Antibody Fv variants against bacterial ribosomal protein bS6

Target, small ribosomal subunit protein bS6: MKAYEVLYIVKPTLDDEAREAVLDSIKNIITEAKGEVGEIDVWGSRKLAYPIEKFRDGVYTLVNFKADVEFPKELDRRLKISEDVIRHVIVAQEEN

Starting Fv: VH: EVQLVQSGAEVKKPGSSVKVSCKASGGTSSFYIISWVRQAPGQGLEWMGGIIIAIPDPNYAQKFQGRVTITADESTSTAYMELSSLRSEDTAVYYCARGKVRHFTLEFYSWGQGTLVTVSS VL: NFMLTQPHSVSESPGKTVTISCTRSSGSIEEYSMYWYQQRPGSAPTTVIYRNNELPSGVPDRFSGSIDSSSNSASLTISGLKTEDEADYYCQSGDDDPFTGVFGGGTKLTVL

Predicted complex (target, then binder):
């Protein structure tokens, strides 16, 4: 298994419960694929450098995880169809 | 180990602009923040703004809004800070610092060597 | 939206203990982490305490950090003072905008 990070941004209009549901969905996608969810850092609300879908703000969350090298494509696909995630980036962690 | 290397010292005239570069190397995460912090002679540290490298998404201190532009080139792991309409009060050492958000706070874990910018007639 | 207030200077003899304070003007110090940086003349700052009380690798354990909710302040404590500890020390914290860095005014430590 290889180490990855996903930084995702959700609509600022979500309440806390809805934001937790998005995070839980991401965690479940990872564990269903036999991945391991690592450290989760909620960065908080922040102005976007440019509007995304007319939103000027978003709530940023960083999730570390380990998974098979083919899994990030599936996570990317699932996040692209989410109505609440307005942007995401998945990268492999650099090895020391 | 994380290293930050900044461009060299500059002498500028009032009213001009300066652009300082900061090249990052090392570390395991691609989601880090480069912040710019300046220090005028004999003064304390002053945060100017920052940018997320992998998503070049800058933010600025209110004092510098409109005069500072922070950009990044992920392919070269380099951030840039451009300060326009320079005044003599902008004479300072400009540091870049690499950080991440932990517990709702910017955590700076590596600093560049500093770039002296002197603004004089 | 907040300020971090430090004494301008402190001094103490080698081998003794010094404490540098950092008082947060608004918002609870318990909700936001406190960081401490050392800066020697002509050098970039370096981290000596992160997340209130954690030491980076290579920082001597005679450095320690703490917070006090009742005074809404943090403290950097240096025991067994050495002349090499003579430097400026800055506290730093955040608020509801986690991408903003706020520094205290700095404290000059003199080791006599």

The site lies across the target's strands, where Leu7, Trp43, Leu62, Val89 and Val91 offer hydrophobic surface alongside the charged Glu5, Asp41 and Arg46, with Glu94 in the nearby tail. Binder residues are marked HC (heavy chain) or LC (light chain), and unmarked residues belong to the target. Numbering is sequential along each chain. All structures and outcomes here are computed, and none is measured.

1. HC Pro56Ala replaces a CDR-H2 proline that has no stable target contact. If tested, it is expected to come out level with the running best, which is the starting Fv. The alanine makes no stable contact either, and neighbouring HC Ile55 loses its packing against Leu7 and Val89, which appears dispensable here.

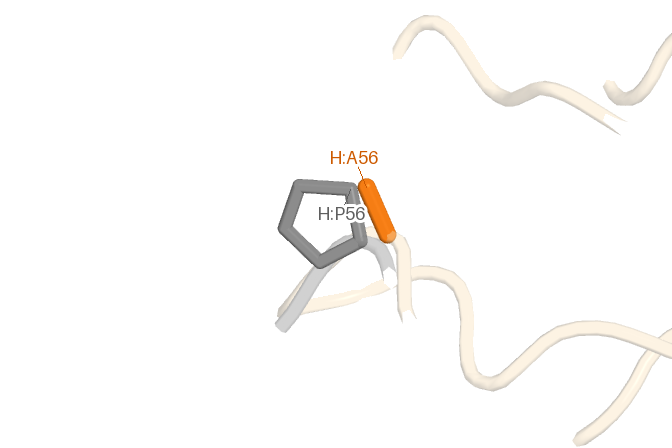
HC Pro56Ala, with the old side chain gray and the new one orange; target residues, blue in close-ups, are too distant to appear. These views use one predicted model apiece and draw its polar contacts as dashes; the discussion ignores those that don't recur across predictions.

2. HC Asp57Glu lengthens a CDR-H2 residue that hydrogen-bonds to Tyr60 and holds Arg46 through packing, a salt bridge and a backbone hydrogen bond. The variant's predicted affinity is about the same as that of the running best. Glutamate keeps both hydrogen bonds but moves its packing to Ala49 and its salt bridge to Arg87, apparently an even trade.

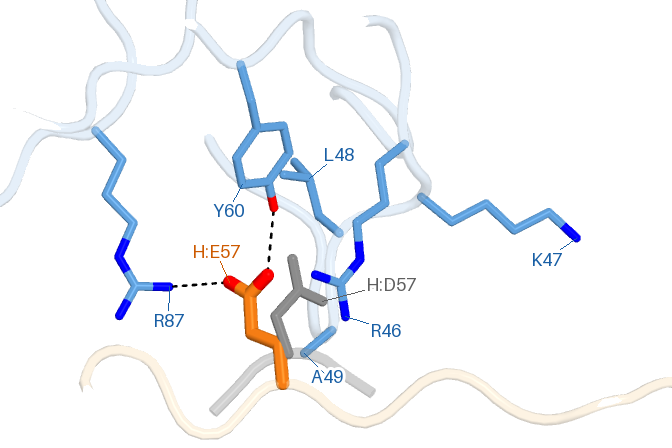
HC Asp57Glu with target Arg46, Ala49, Tyr60 and Arg87.

3. Consider HC Val101Met in CDR-H3, where valine rests against Trp43. Relative to the running best, modelled affinity is neither clearly raised nor lowered. Methionine also rests on Trp43, while LC Pro98 loses contact with the ring. Either hydrophobic side chain seems adequate.

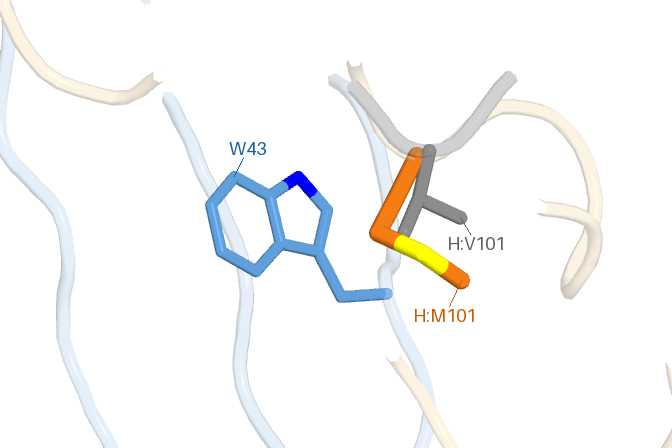
HC Val101Met beside target Trp43.

4. HC Ser30Phe and HC Arg102His come together. The CDR-H1 serine touches Val91 and makes a backbone hydrogen bond to Glu5, and the CDR-H3 arginine forms salt bridges with Glu39 and Asp41. In this variant, predicted binding is about as strong as in the running best. Phenylalanine keeps serine's contacts and adds Glu94. Histidine only hydrogen-bonds to Asp41, HC Lys100 pairs with Glu39, and HC Ile55 leaves Val89. Gains and losses may cancel.

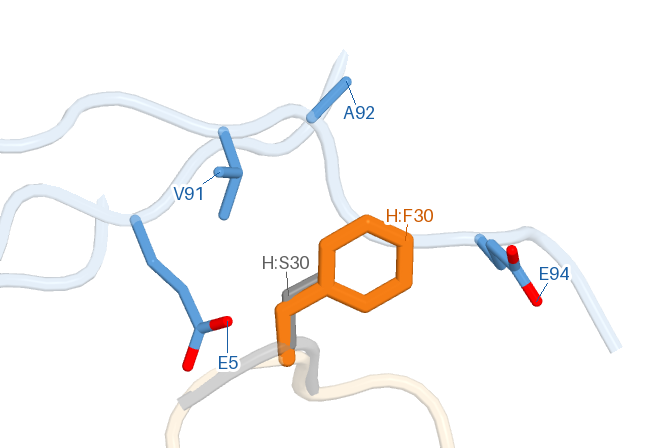
HC Ser30Phe with target Glu5, Val91, Ala92 and Glu94.

5. HC Thr28Lys is paired with LC Phe99Trp. The CDR-H1 threonine packs against Glu94 and bonds to it backbone to backbone, while the CDR-L3 phenylalanine lies against Trp43 and Arg46. If tested, the pair is expected to finish level with the running best. Both new residues merely graze the target, and LC Pro98 loses Trp43. The contacts do not explain why this costs so little.

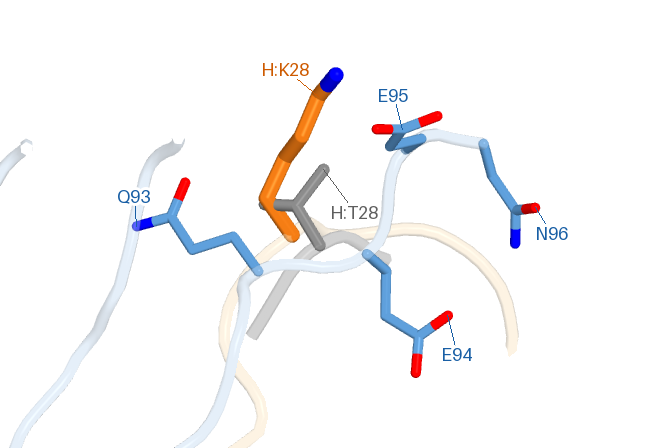
HC Thr28Lys near target Gln93, Glu94, Glu95 and Asn96.

6. HC Phe31Ile and HC Phe104Gly remove two rings. The first, in CDR-H1, contacts Glu5, Leu7, Leu62, Val89 and Val91, and the second, in CDR-H3, only brushes Val42. The variant's predicted affinity is higher than that of the running best, and both substitutions are carried forward. Isoleucine gives up Val89, keeps the rest and adds a backbone hydrogen bond to Glu5. Glycine has no stable contact. Elsewhere, HC Ile33 reaches Trp43 and LC Phe99 reaches Tyr60. Reduced bulk may let the loops settle better, though neither substitution can be credited alone.

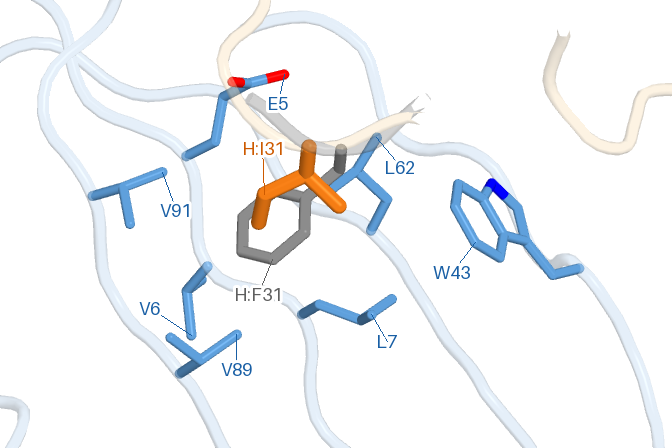
HC Phe31Ile among target Glu5, Leu7, Leu62, Val89 and Val91.

7. Consider HC Arg102Asn, replacing the salt-bridge partner of Glu39 and Asp41. Relative to the running best, computed affinity is essentially unchanged. Asparagine makes no lasting contact, so these bridges probably contribute little, as is common for charge pairs that compete with water.

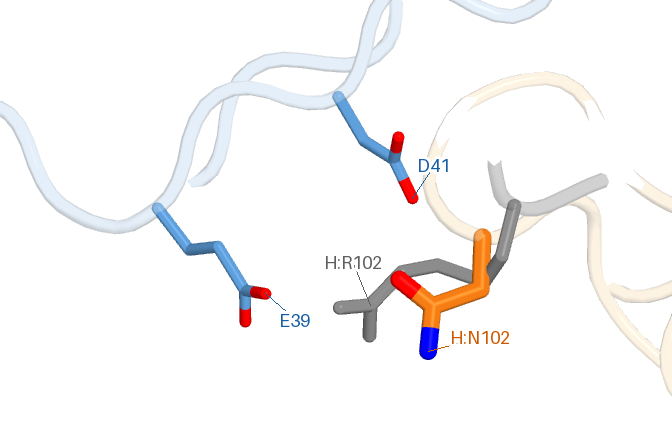
HC Arg102Asn with target Glu39 and Asp41.

8. HC Ser30Arg replaces the serine that touches Val91 and bonds through its backbone to Glu5. In this variant, binding is predicted to be stronger than in the running best, and the substitution is kept. Arginine retains both contacts, packs against Glu94 and hydrogen-bonds to the Ala92 backbone. A long, positive side chain plausibly suits a surface flanked by glutamates.

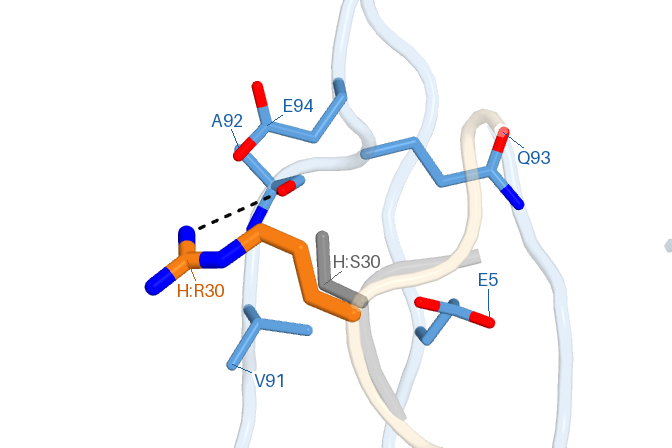
HC Ser30Arg with target Glu5, Val91, Ala92 and Glu94.

9. HC Gly27Asp and HC Ile51Met alter marginal contacts: the CDR-H1 glycine skims Glu94 and Asn96, and the CDR-H2 isoleucine skims Arg46. If tested, this variant is expected to fall behind the running best. Aspartate stays marginal and methionine has no stable contact. HC Arg30 loses its Ala92 bond and HC Asn59 loses Arg46, although HC Ile55 gains Val89 and HC Asp57 gains Ala49. Negative charge near the acidic tail, or a disturbed CDR-H2, could be responsible.

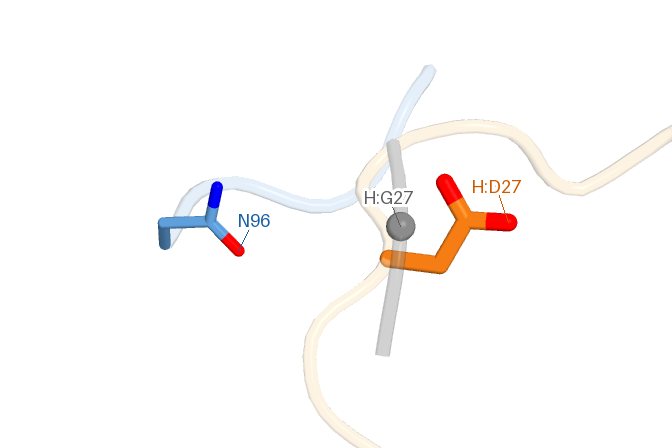
HC Gly27Asp near target Asn96.

10. HC Ile31Leu accompanies LC Pro98Trp. The isoleucine contacts Glu5, Leu7, Leu62 and Val91, and the CDR-L3 proline sits against Gly44. The variant's modelled affinity is lower than that of the running best. Leucine preserves the packing, while tryptophan spreads from Trp43 through Arg46 and onto Tyr60, hydrogen-bonding to the Gly44 and Ser45 backbones. However, HC Ile52 and HC Asn59 both lose Arg46, so the large ring may displace more useful contacts than it adds.

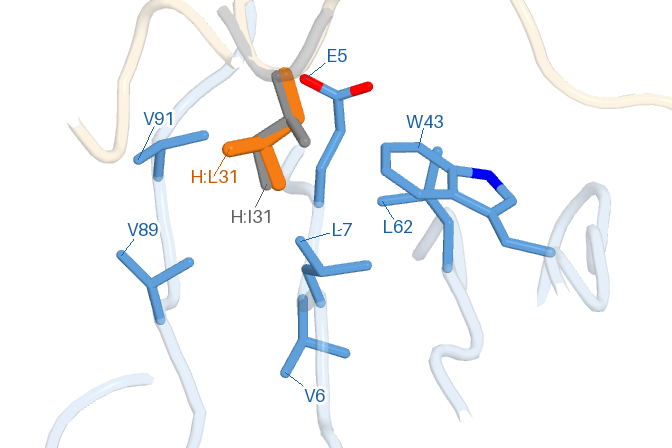
HC Ile31Leu among target Glu5, Leu7, Leu62 and Val91.

11. Consider HC Ile51Trp with LC Phe99Arg. The isoleucine hardly reaches Arg46, whereas the phenylalanine lies against Trp43, Arg46 and Tyr60. Relative to the running best, predicted affinity is greatly lowered. Tryptophan finds no stable contact, and the new arginine leaves both aromatic partners and puts its charge beside Arg46. HC Ile52 loses its Arg46 packing, HC Asp57 its backbone bond to Arg46, and HC Arg30 its Ala92 bond. Repulsion and lost packing are likely causes, though the tryptophan may also distort CDR-H2.

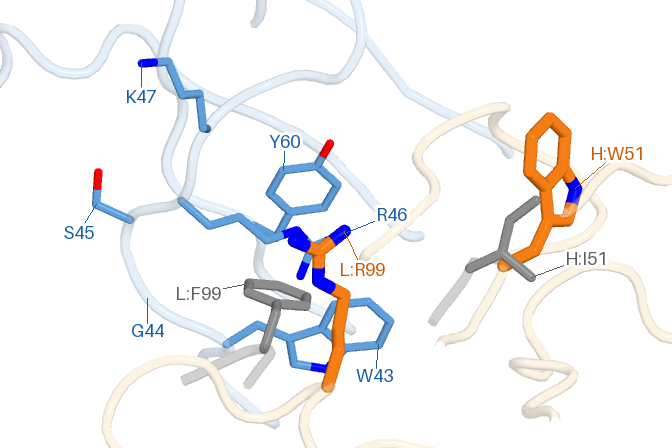
LC Phe99Arg and HC Ile51Trp with target Trp43, Arg46 and Tyr60.

12. HC Ser29Phe and HC Arg30Ser change adjacent CDR-H1 residues. The original serine hydrogen-bonds to Glu5, and the arginine engages Glu5, Val91, Ala92 and Glu94. In this variant, computed binding is weaker than in the running best. Phenylalanine meets Val91 and takes over the Glu94 backbone bond from HC Thr28, while HC Ser30 only grazes Glu5. Losing the arginine probably outweighs the gains, which include a salt bridge from HC Lys100 to Glu5, consistent with variant 8.

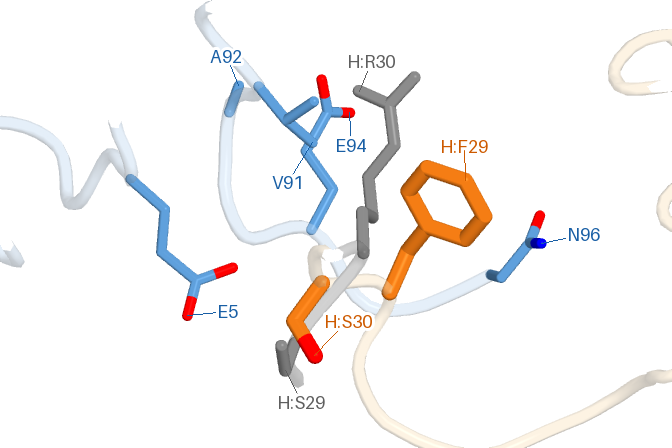
HC Arg30Ser and HC Ser29Phe with target Glu5, Val91, Ala92 and Glu94.

13. HC Gly27Thr and HC Arg30Tyr replace the glycine skimming Glu94 and Asn96 and the arginine engaging Glu5, Val91, Ala92 and Glu94. If tested, the pair is expected to come out far behind the running best. Threonine brushes Glu94. Tyrosine keeps the packing and hydrogen-bonds to Glu94, but lacks the Glu5 and Ala92 bonds. Losing positive charge and glycine's flexibility may both matter.

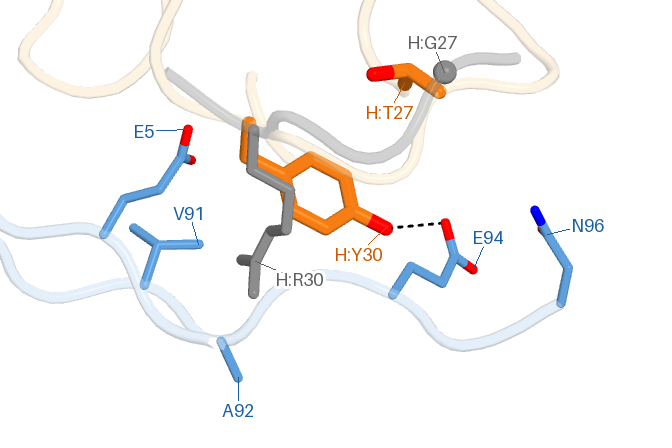
HC Arg30Tyr and HC Gly27Thr with target Glu5, Val91, Glu94 and Asn96.

14. HC Ser29Lys joins LC Pro98Asn. The serine hydrogen-bonds to Glu5, and the proline touches Gly44. The variant's predicted affinity is higher than that of the running best, and both substitutions are carried forward. Lysine takes over the Glu94 backbone bond from HC Thr28, and asparagine hydrogen-bonds to the Lys47 backbone. HC Gly26 and HC Gly27 gain backbone bonds to Asn96, while HC Arg30 trades its Val91 contact and backbone bond to Glu5 for packing against Glu5. The benefit may come from closer pairing with the acidic tail, the new LC bond, or both.

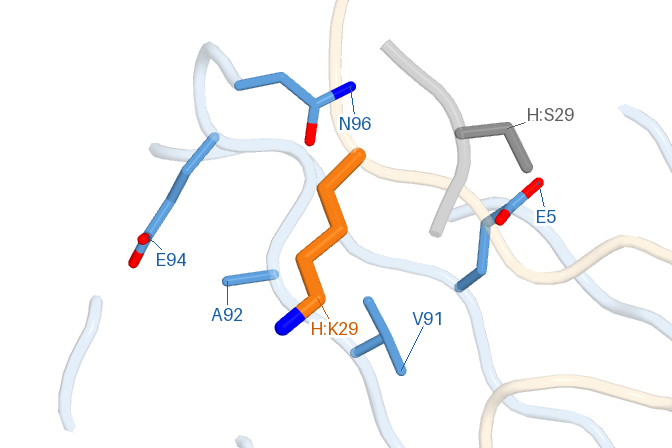
HC Ser29Lys with target Glu5, Val91, Glu94 and Asn96.

15. Consider HC Asp57Glu in this new background, where aspartate forms a salt bridge with Arg46 and hydrogen bonds with Arg46, Tyr60 and the Ala49 backbone. Modelled affinity is about level with that of the running best, so aspartate stays. Glutamate keeps the backbone bond to Arg46, loses the other hydrogen bonds and again switches its salt bridge to Arg87. Either arginine seems an acceptable partner, and new contacts such as HC Lys100 with Trp43 may offset the losses.

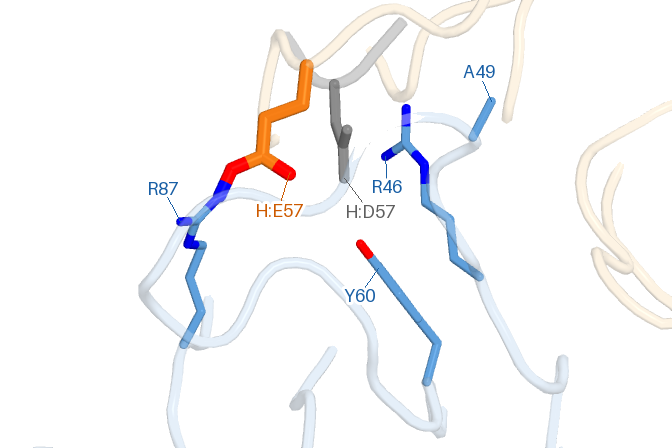
HC Asp57Glu beside target Arg46, Ala49, Tyr60 and Arg87.

The overall best design is variant 14: VH: EVQLVQSGAEVKKPGSSVKVSCKASGGTKRIYIISWVRQAPGQGLEWMGGIIIAIPDPNYAQKFQGRVTITADESTSTAYMELSSLRSEDTAVYYCARGKVRHGTLEFYSWGQGTLVTVSS VL: NFMLTQPHSVSESPGKTVTISCTRSSGSIEEYSMYWYQQRPGSAPTTVIYRNNELPSGVPDRFSGSIDSSSNSASLTISGLKTEDEADYYCQSGDDDNFTGVFGGGTKLTVL

It carries HC Ser29Lys, HC Ser30Arg, HC Phe31Ile, HC Phe104Gly and LC Pro98Asn. Its interface is confidently modelled, and it is predicted to bind far better than the starting Fv.

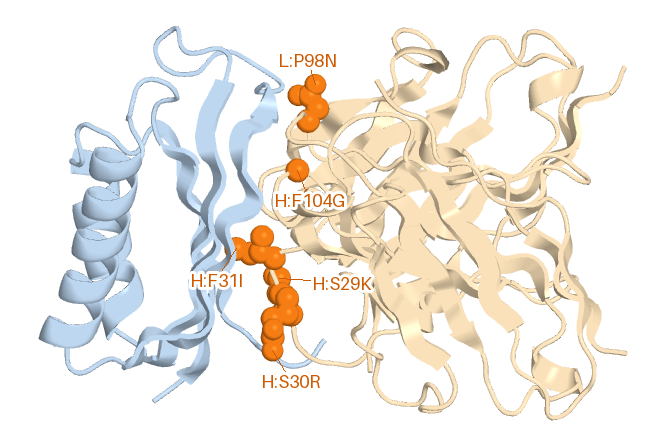
The final complex, with the target pale blue, the binder pale orange and the side chains that differ from the start as orange spheres.

Against this target, the predictions favor a positively charged CDR-H1 that pairs its backbone with Glu94 and Asn96. HC Arg30, beside Glu5, has the clearest support, as the only gain isolated by a single substitution. They also favor hydrophobic cover for the strands: HC Ile31 on Leu7, Leu62 and Val91, and HC Ile33, HC Ile52, HC Val101 and LC Phe99 around Trp43. Near Arg46, either acidic residue serves at HC position 57, and the small, polar LC Asn98 reaches the target backbone. The salt bridges of HC Arg102 appear optional.

The evidence on what to avoid comes from paired substitutions and is less specific. The predictions disfavor variants that remove HC Arg30, replace HC Gly27 or HC Ile51, or bring bulk at LC position 98 or positive charge at LC position 99 up against Arg46.